Engineer: The target is EmrR, a MarR-family transcriptional regulator: MNQMDIKLNKMQLIHLGNICKKGWGGYSKPSDDLEEMVKNGLLEKTAGPFGDVVYRPTDAGRSYINALPI

The starting antibody Fv, numbered sequentially along each chain, is: VH: QVQLVQSGAEVKKPGASVKVSCKASGYTFTDSPISWVRQAPGQGLEWMGWIEPKSGIKNYAQKLQGRVTMTTDTSTSTAYMELRSLRSDDTAVYYCARESEETDDVFDLWGRGTLVTVSS VL: DIQMTQSPSSVSASVGDRVTITCRASQGINDKLAWYQQKPGKAPKLLIYAASSLQSGVPSRFSGSGSGTDFTLTISSLQPEDFATYYCQQHYDDPPTFGGGTKVEIK

The two are predicted to dock like this:
């Protein structure tokens, strides 16, 4: 899959950037923006404590961020 | 109290670069993206790009891609816009603007503007 | 890119007049339209977002309406401080784009 064919909206770009910078992102519930990135292979998710959702970047997700303009 | 304070006017020759600063005060700088908008004399408003200070993620207007760099320094609550390879048609007032928390791409706080004049 | 067309380009009006300014988008933008006021030598000031939502601190004589492609800004009773240039701006899709402006002048 060519990751640069995936077009992310503004909030998705910000979320992916923050998750890549921190290495993970924990949320009280899934969101459509984050779940779309899981579906597209940019993020992976696991269950967190107390019903939280934890997202982590994949290699594709990190590559997407690294390919953005400087 | 809540304000964006921009650096002063600049006079440049074609081919030079300019870097405009925009210091935020009175609100949490990392909560909102900063956009840059310019206005040529007697003309309308042209969006240049946005930067999100926490992540460093940015998006530039397509016509400026390759000539513009937007950065932030969160320790000083300051955004920067650098425009390279200046031409006479880059003469404009350059504004920084804070994006609203209510919705994307709505600018609820503006700096006073920085006049950049490019002339030979 | 979504093109924004404002009309008229200028209007002469007297204090107390009702002024209506129109803005048309080149495609549907739902209600994602903002209005700004700009006075000479000053930065733009947000008046309205989401077509009809009044920004905090903006006088109630300003109102906005419309959806889809056709939008209006109305000043119900023009005041001396309302002589300025008004810009619409879509906030539906990147890049955000502005109308060409409407100058409201004293008659």
């Amino acid at each position: 899959m060519n990751q640069m064919d995936i077009k992310l909206n503004k909030m998705q770009l910000i979320h992916l950037g923050n998750i890549c910078k921190k290495g993970w992102g924990g949320y009280s519930k899934p969101s459509d923006d984050l779940e779309e990135m899981v579906k597209n292979g940019l993020l992976e998710k696991t269950a967190g404590p107390f019903g939280d959702v934890v997202y982590r970047p994949t290699d594709a997700g990190r590559s997407y961020i690294n390919a953005l303009p400087i | 109290q809540v304000q964006l304070v921009q650096s002063g006017a600049e006079v440049k020759k074609p081919g030079a670069s300019v870097k405009v600063s925009c210091k935020a005060s009175g609100y949490t700088f990392t909560d909102s993206p900063i956009s840059w908008v310019r206005q040529a004399p007697g003309q309308g408003l042209e969006w240049m790009g946005w930067i999100e200070p926490k992540s460093g993620i940015k998006n530039y207007a397509q016509k400026l891609q390759g000539r513009v760099t937007m950065t932030t320094d969160t320790s000083t609550s300051t955004a920067y816009m650098e425009l390279r390879s200046l031409r006479s048609d880059d003469t404009a007032v350059y504004y920084c603007a804070r994006e609203s928390e209510e919705t994307d791409d709505v600018f609820d706080l503006w700096g006073r503007g920085t006049l950049v004049t490019v002339s030979s | 890119d979504i093109q924004m067309t404002q009309s008229p380009s200028s209007v002469s009006a007297s204090v107390g007049d009702r002024v209506t300014i129109t803005c048309r988008a080149s495609q549907g933008i739902n209600d994602k339209l903002a209005w700004y006021q700009q006075k000479p030598g000053k930065a733009p000031k947000l008046l309205i977002y989401a077509a009809s939502s009044l920004q905090s601190g903006v006088p109630s004589r300003f109102s906005g309406s419309g959806s889809g492609t056709d939008f209006t800004l109305t000043i119900s009773s023009l005041q001396p401080e309302d002589f300025a240039t008004y810009y619409c701006q879509q906030h539906y899709d990147d890049p955000p784009t502005f109308g060409g402006g409407t100058k409201v002048e004293i008659k």

Analyst: All structures and effects on binding here are computed from a model's view of the interface, not measured.

Engineer: For binding, is the VH P33T and D105N variant an upgrade or a downgrade?

Analyst: A predicted downgrade, so the start remains the running best. VH Pro33 grazes target Lys10, and VH Asp105 forms a salt bridge with it. The variant has no reliable pose, leaving the cause unclear.

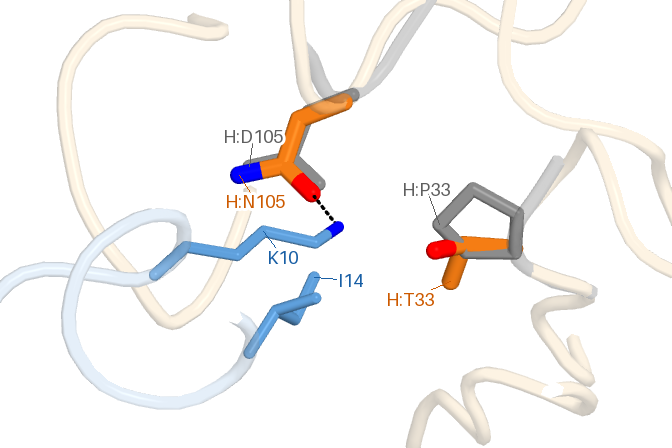
VH P33T and D105N near target Lys10 and Ile14, with old side chains gray, new ones orange and target residues blue. Here and below, any dashes link polar atoms that lie close in one sampled model; only those that persist from model to model count as bonds in the text.

Engineer: After VH K58R, D104P and D105N, how well does it bind?

Analyst: Probably better, and it becomes the running best. VH Arg58 adds a hydrogen bond to target Ile70's backbone, while VH Pro104 packs against target Met11 instead of Lys10. VH Asn105 replaces the salt bridge to that lysine with a hydrogen bond. No single edit can take the credit.

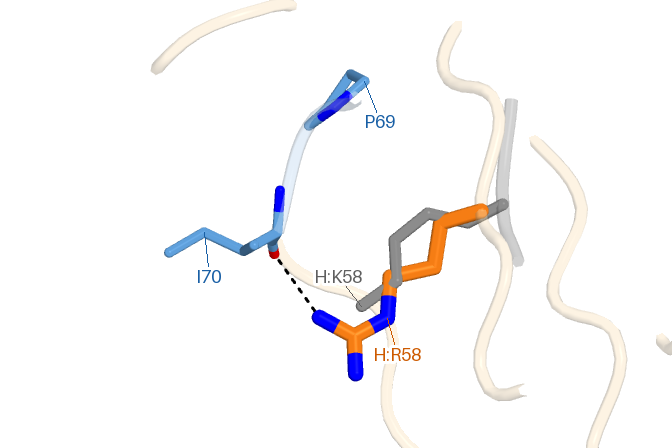
VH K58R beside target Pro69 and Ile70.

Engineer: VH P33D and E99W: good idea or bad idea?

Analyst: Bad idea; predicted binding drops sharply, with no dependable pose. VH Pro33 only brushes the target, but VH Glu99 pairs with the charge of target Lys10. Tryptophan cannot do that and may crowd the site.

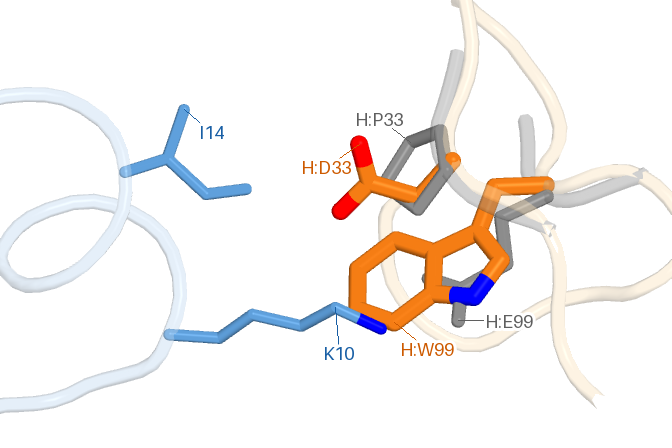
VH E99W and P33D overlaid on the earlier pose, near target Lys10 and Ile14.

Engineer: Is VH S55T, I57L and E99A an upgrade or a downgrade?

Analyst: A large predicted downgrade, with placement uncertain. The swaps at VH 55 and 57, both against target Gly17, are conservative. Losing the VH 99 salt bridge is a plausible cause, though not isolated.

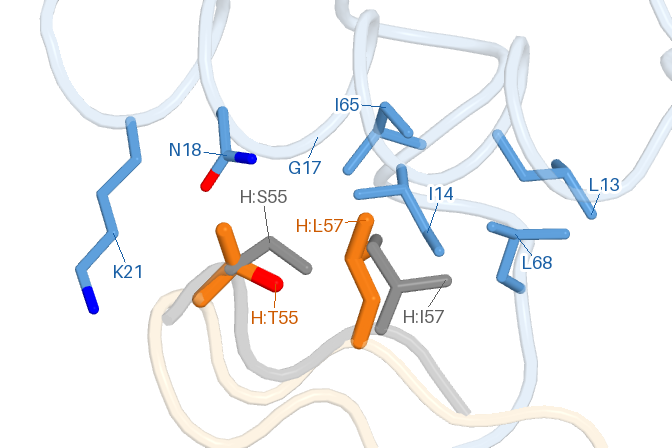
VH I57L and S55T overlaid on the earlier pose, near target Gly17, Asn18 and Leu68.

Engineer: After VH W50L, R58Q and E99Q, how well does it bind?

Analyst: Probably far less well, and no convincing pose emerges. The edits remove the ring lying against target Lys10 and Ile14, the arginine at target Ile70, and the charge at VH 99. Any of these losses could matter.

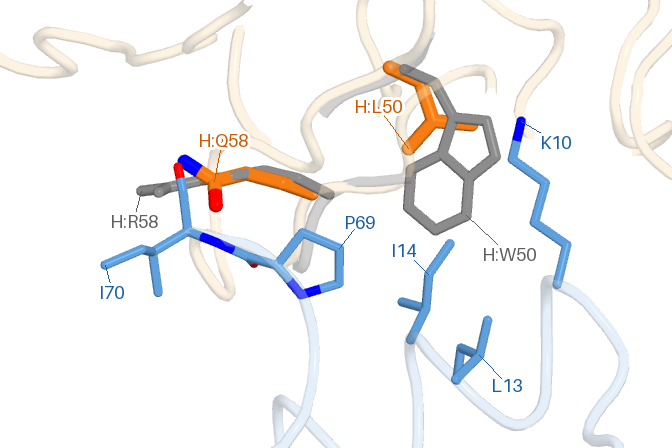
VH W50L and R58Q overlaid on the earlier pose, near target Lys10, Ile14 and Ile70.

Engineer: VH R58M and P104F: good or bad for binding?

Analyst: Bad; modelled binding falls steeply and the pose is unresolved. Methionine lacks arginine's hydrogen-bond donors near target Ile70, and replacing proline may loosen the loop touching target Met11.

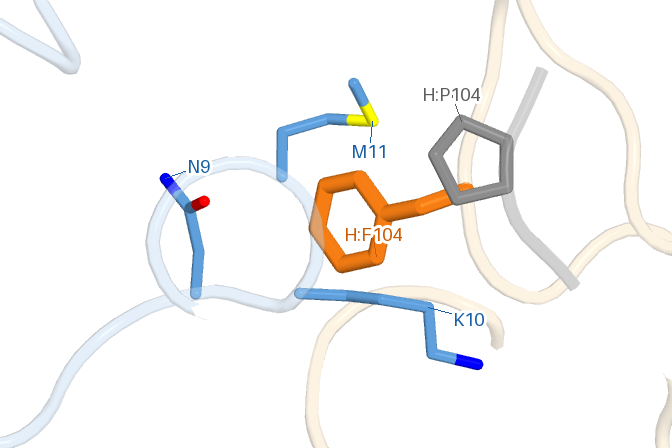
VH P104F near target Asn9, Lys10 and Met11.

Engineer: Is VH S55H, I57R and P104W a step up or down?

Analyst: A long step down in predicted binding, without a trustworthy pose. VH Ser55 and Ile57 sit against the target helix at Gly17, and VH Pro104 against target Met11. All three replacements are larger and may not fit.

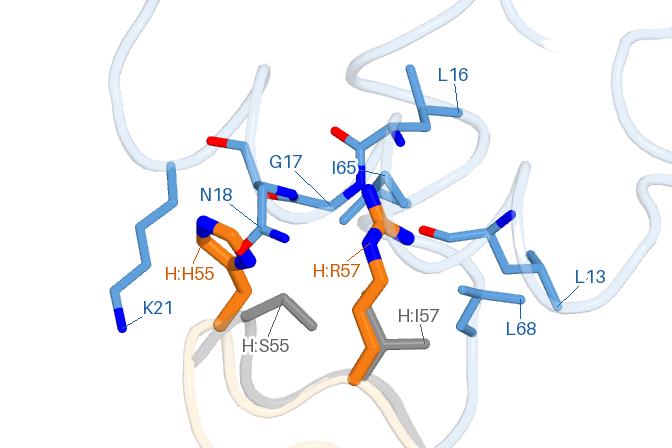
VH S55H and I57R overlaid on the earlier pose, near target Gly17, Asn18 and Leu68.

Engineer: How does it bind after VH E52D and N105S?

Analyst: Probably better, and both edits carry forward. VH Asp52 still touches target Ile14, VH Ser105 keeps the hydrogen bond to target Lys10, and VH Ile57 gains contact with target Leu13. The shorter side chains may let the surfaces settle closer.

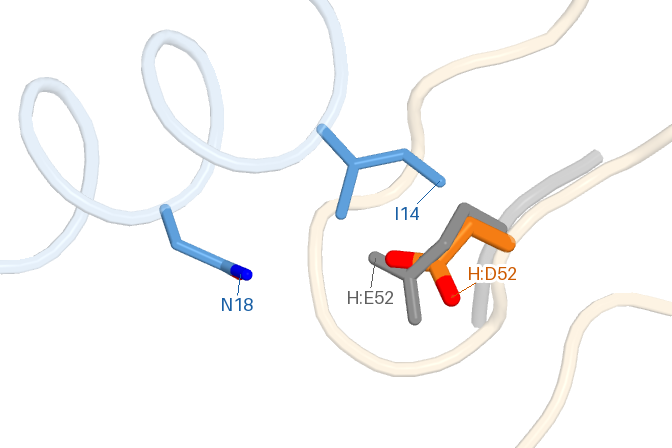
VH E52D near target Ile14 and Asn18.

Engineer: VH P33T, S55A and E99D: good idea or bad idea?

Analyst: Good idea; predicted affinity rises, making this the running best. VH Thr33 gains packing and a hydrogen bond with target Lys10, while VH Asp99 keeps the salt bridge. VH Ala55 shifts its packing from target Gly17 and Asn18 to Ile14 and Gly17, retaining its backbone hydrogen bond to Asn18. The lysine's extra partner may help, but the edits come together.

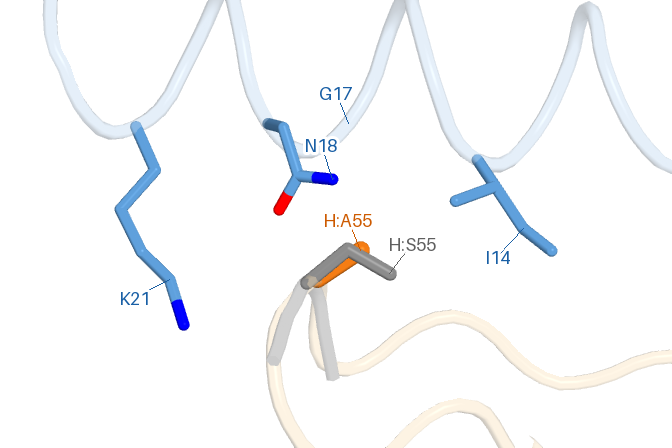
VH S55A near target Ile14, Gly17, Asn18 and Lys21.

Engineer: Is VH I57R with D99T an upgrade or a downgrade?

Analyst: A major computed downgrade, with no settled pose. Arginine brings charge to where VH Ile57 meets nonpolar target Gly17, Ile65 and Leu68, and threonine cannot form a salt bridge with target Lys10. Either could be costly.

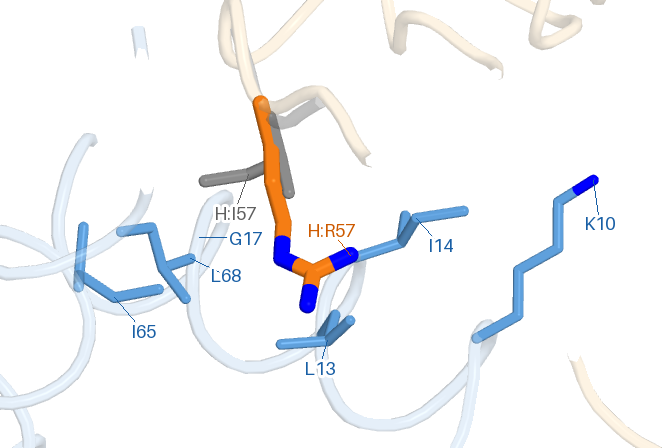
VH I57R overlaid on the earlier pose, near target Gly17, Ile65 and Leu68.

Engineer: After VH S105I and VL D93S, how well does it bind?

Analyst: Probably much less well. VH Ile105 only skims target Lys10, where serine makes a hydrogen bond, and VL Ser93 loses a faint contact with target Lys7. A nonpolar side chain likely suits the charged tip of Lys10 poorly.

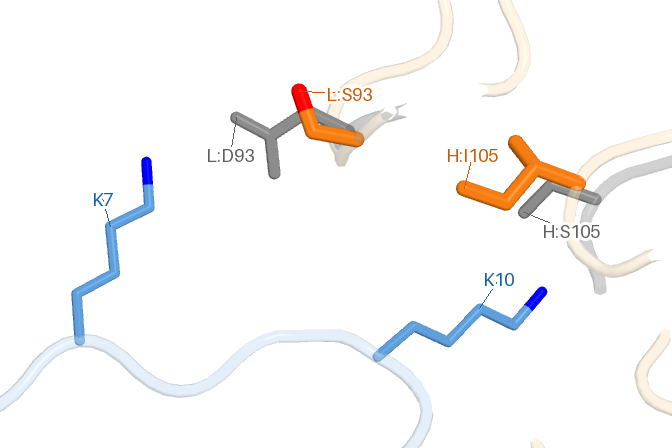
VH S105I and VL D93S near target Lys7 and Lys10.

Engineer: VH D52N, A55L and R58K: good or bad for binding?

Analyst: Bad; expected affinity drops steeply. VH Lys58 still meets target Ile70 and VH Leu55 lies against the helix, but VH Asn52 hardly reaches target Ile14. VH Trp50 loses that isoleucine, and VH Thr33 loses its hydrogen bond to target Lys10. Leucine's bulk may wedge the surfaces apart.

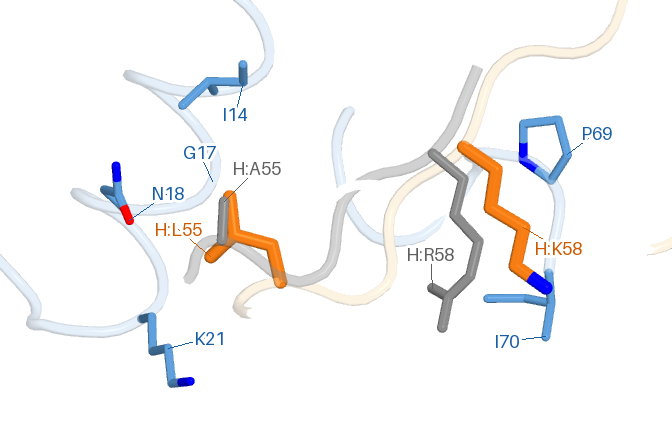
VH A55L and R58K near target Ile14, Gly17, Asn18 and Ile70.

Engineer: Is VH S105N with VL D93S an upgrade or a downgrade?

Analyst: A predicted upgrade, and the new running best. VH Asn105 keeps the hydrogen bond to target Lys10 and adds packing, while VL Ser93 makes no lasting contact. VH Ile57 shifts from target Gly17 and Ile65 to Leu13 and Ile14. This differs from the VH S105I variant only at 105, so the predictions clearly prefer asparagine to isoleucine there.

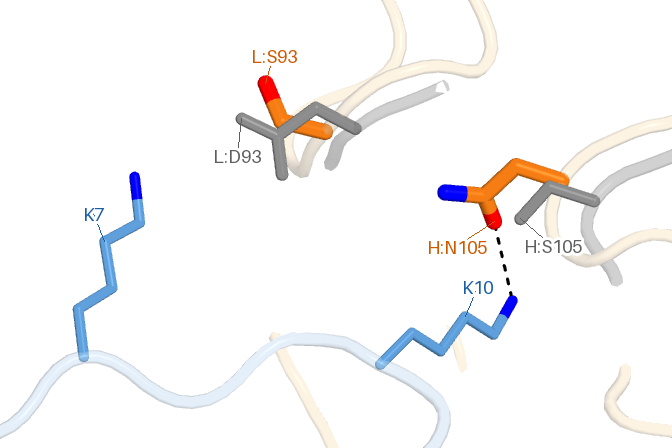
VH S105N and VL D93S near target Lys7 and Lys10.

Engineer: How does it bind after VH W50E, A55Y and N105Q?

Analyst: Probably far more weakly, with no credible pose. Glutamate seems a poor substitute for VH Trp50's broad packing across target Lys10, Leu13 and Ile14. Tyrosine may crowd target Gly17, and glutamine may overshoot the lysine.

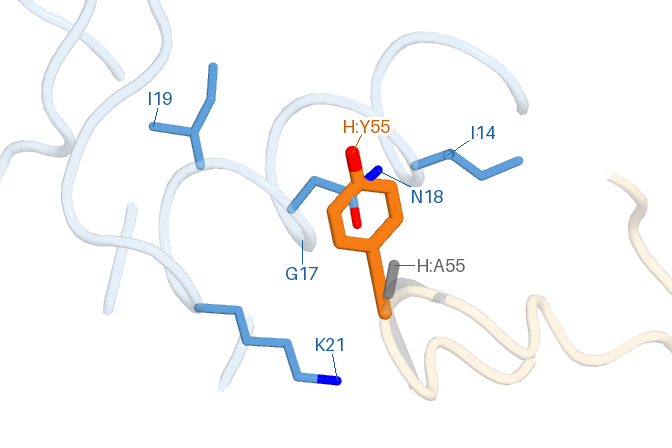
VH A55Y overlaid on the earlier pose, near target Ile14, Gly17 and Asn18.

Engineer: VH P104R and N105H: good idea or bad idea?

Analyst: Bad idea; computed binding plunges and the pose is uncertain. Arginine replaces the proline against target Met11 and may repel nearby target Lys10, while histidine may not reproduce asparagine's hydrogen bond.

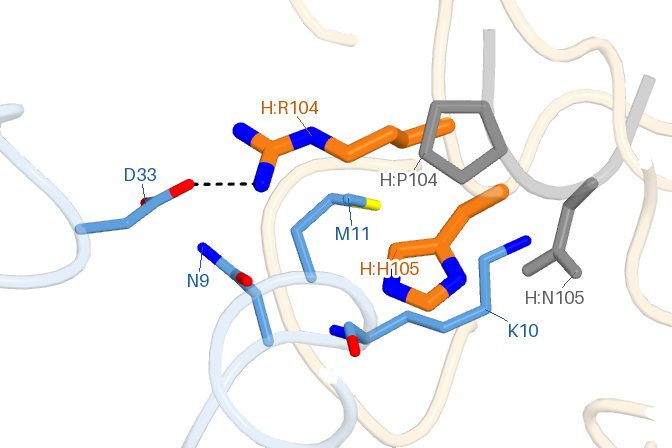
VH P104R and N105H near target Asn9, Lys10, Met11 and Asp33.

Engineer: Is VH D52N with A55D a step up or down?

Analyst: A big predicted step down, with no reliable placement. VH Asp52 rests on target Ile14 and VH Ala55 on target Gly17. Burying a charge at VH 55 could be costly, though VH D52N may contribute too.

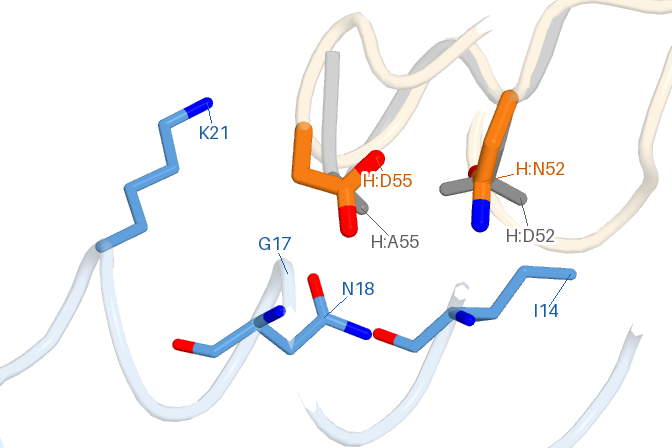
VH A55D and D52N overlaid on the earlier pose, near target Ile14, Gly17 and Asn18.

Engineer: After VH T33I and N105L, how well does it bind?

Analyst: Probably far less well, and no firm pose emerges. VH Thr33 and Asn105 both hydrogen-bond to target Lys10. Hydrocarbon side chains cannot, which likely leaves its charge short of partners.

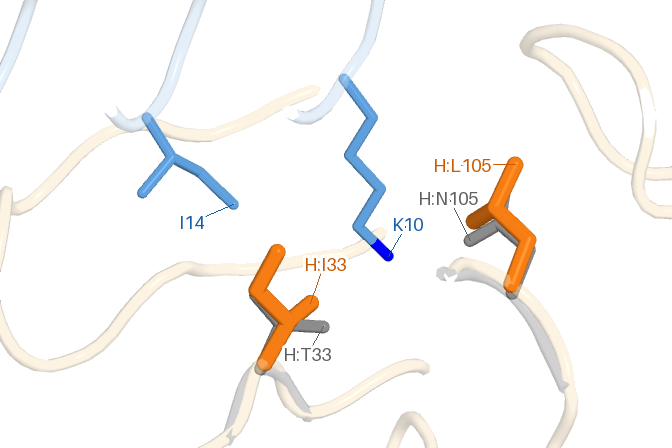
VH T33I and N105L near target Lys10 and Ile14.

Engineer: Which design is best overall?

Analyst: The one carrying VH P33T, E52D, S55A, K58R, E99D, D104P and D105N with VL D93S, predicted to bind far better than the start, with a confidently modelled interface: VH: QVQLVQSGAEVKKPGASVKVSCKASGYTFTDSTISWVRQAPGQGLEWMGWIDPKAGIRNYAQKLQGRVTMTTDTSTSTAYMELRSLRSDDTAVYYCARDSEETPNVFDLWGRGTLVTVSS VL: DIQMTQSPSSVSASVGDRVTITCRASQGINDKLAWYQQKPGKAPKLLIYAASSLQSGVPSRFSGSGSGTDFTLTISSLQPEDFATYYCQQHYSDPPTFGGGTKVEIK

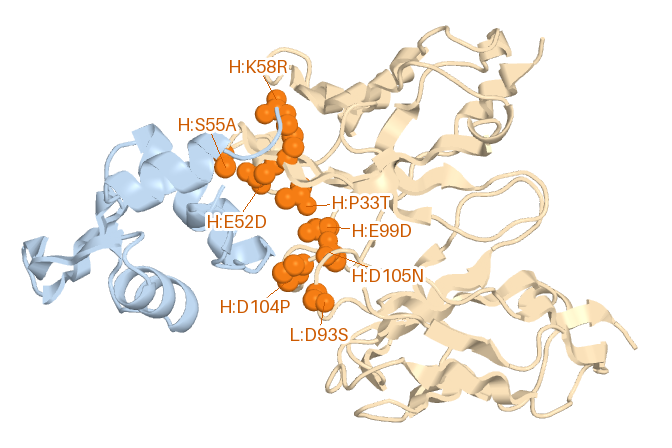
The final complex, with the target pale blue, the binder pale orange and side chains that differ from the start as orange spheres.

Engineer: What does this target want from a binder?

Analyst: The predictions favor polar partners around target Lys10: an acid at VH 99 and hydrogen bonds from VH Thr33 and Asn105. Context matters, since those last two together lower predicted binding in the starting design.

They also favor a close fit along the target helix. VH Trp50 and Ile57 cover target Leu13 and Ile14, short VH Asp52 meets Ile14, small VH Ala55 faces target Gly17, and VH Pro104 rests on target Met11. The backbones of VH Lys54 and Ala55 hydrogen-bond to target Lys21 and Asn18, while VH Arg58, Tyr60 and Gln65 hold the target's Pro69 and Ile70 tail.

Judging from combined edits, the predictions argue against removing the VH 99 acid, replacing VH Trp50 or Pro104, adding bulk or charge at VH 55 or 57, and putting a nonpolar side chain at VH 105.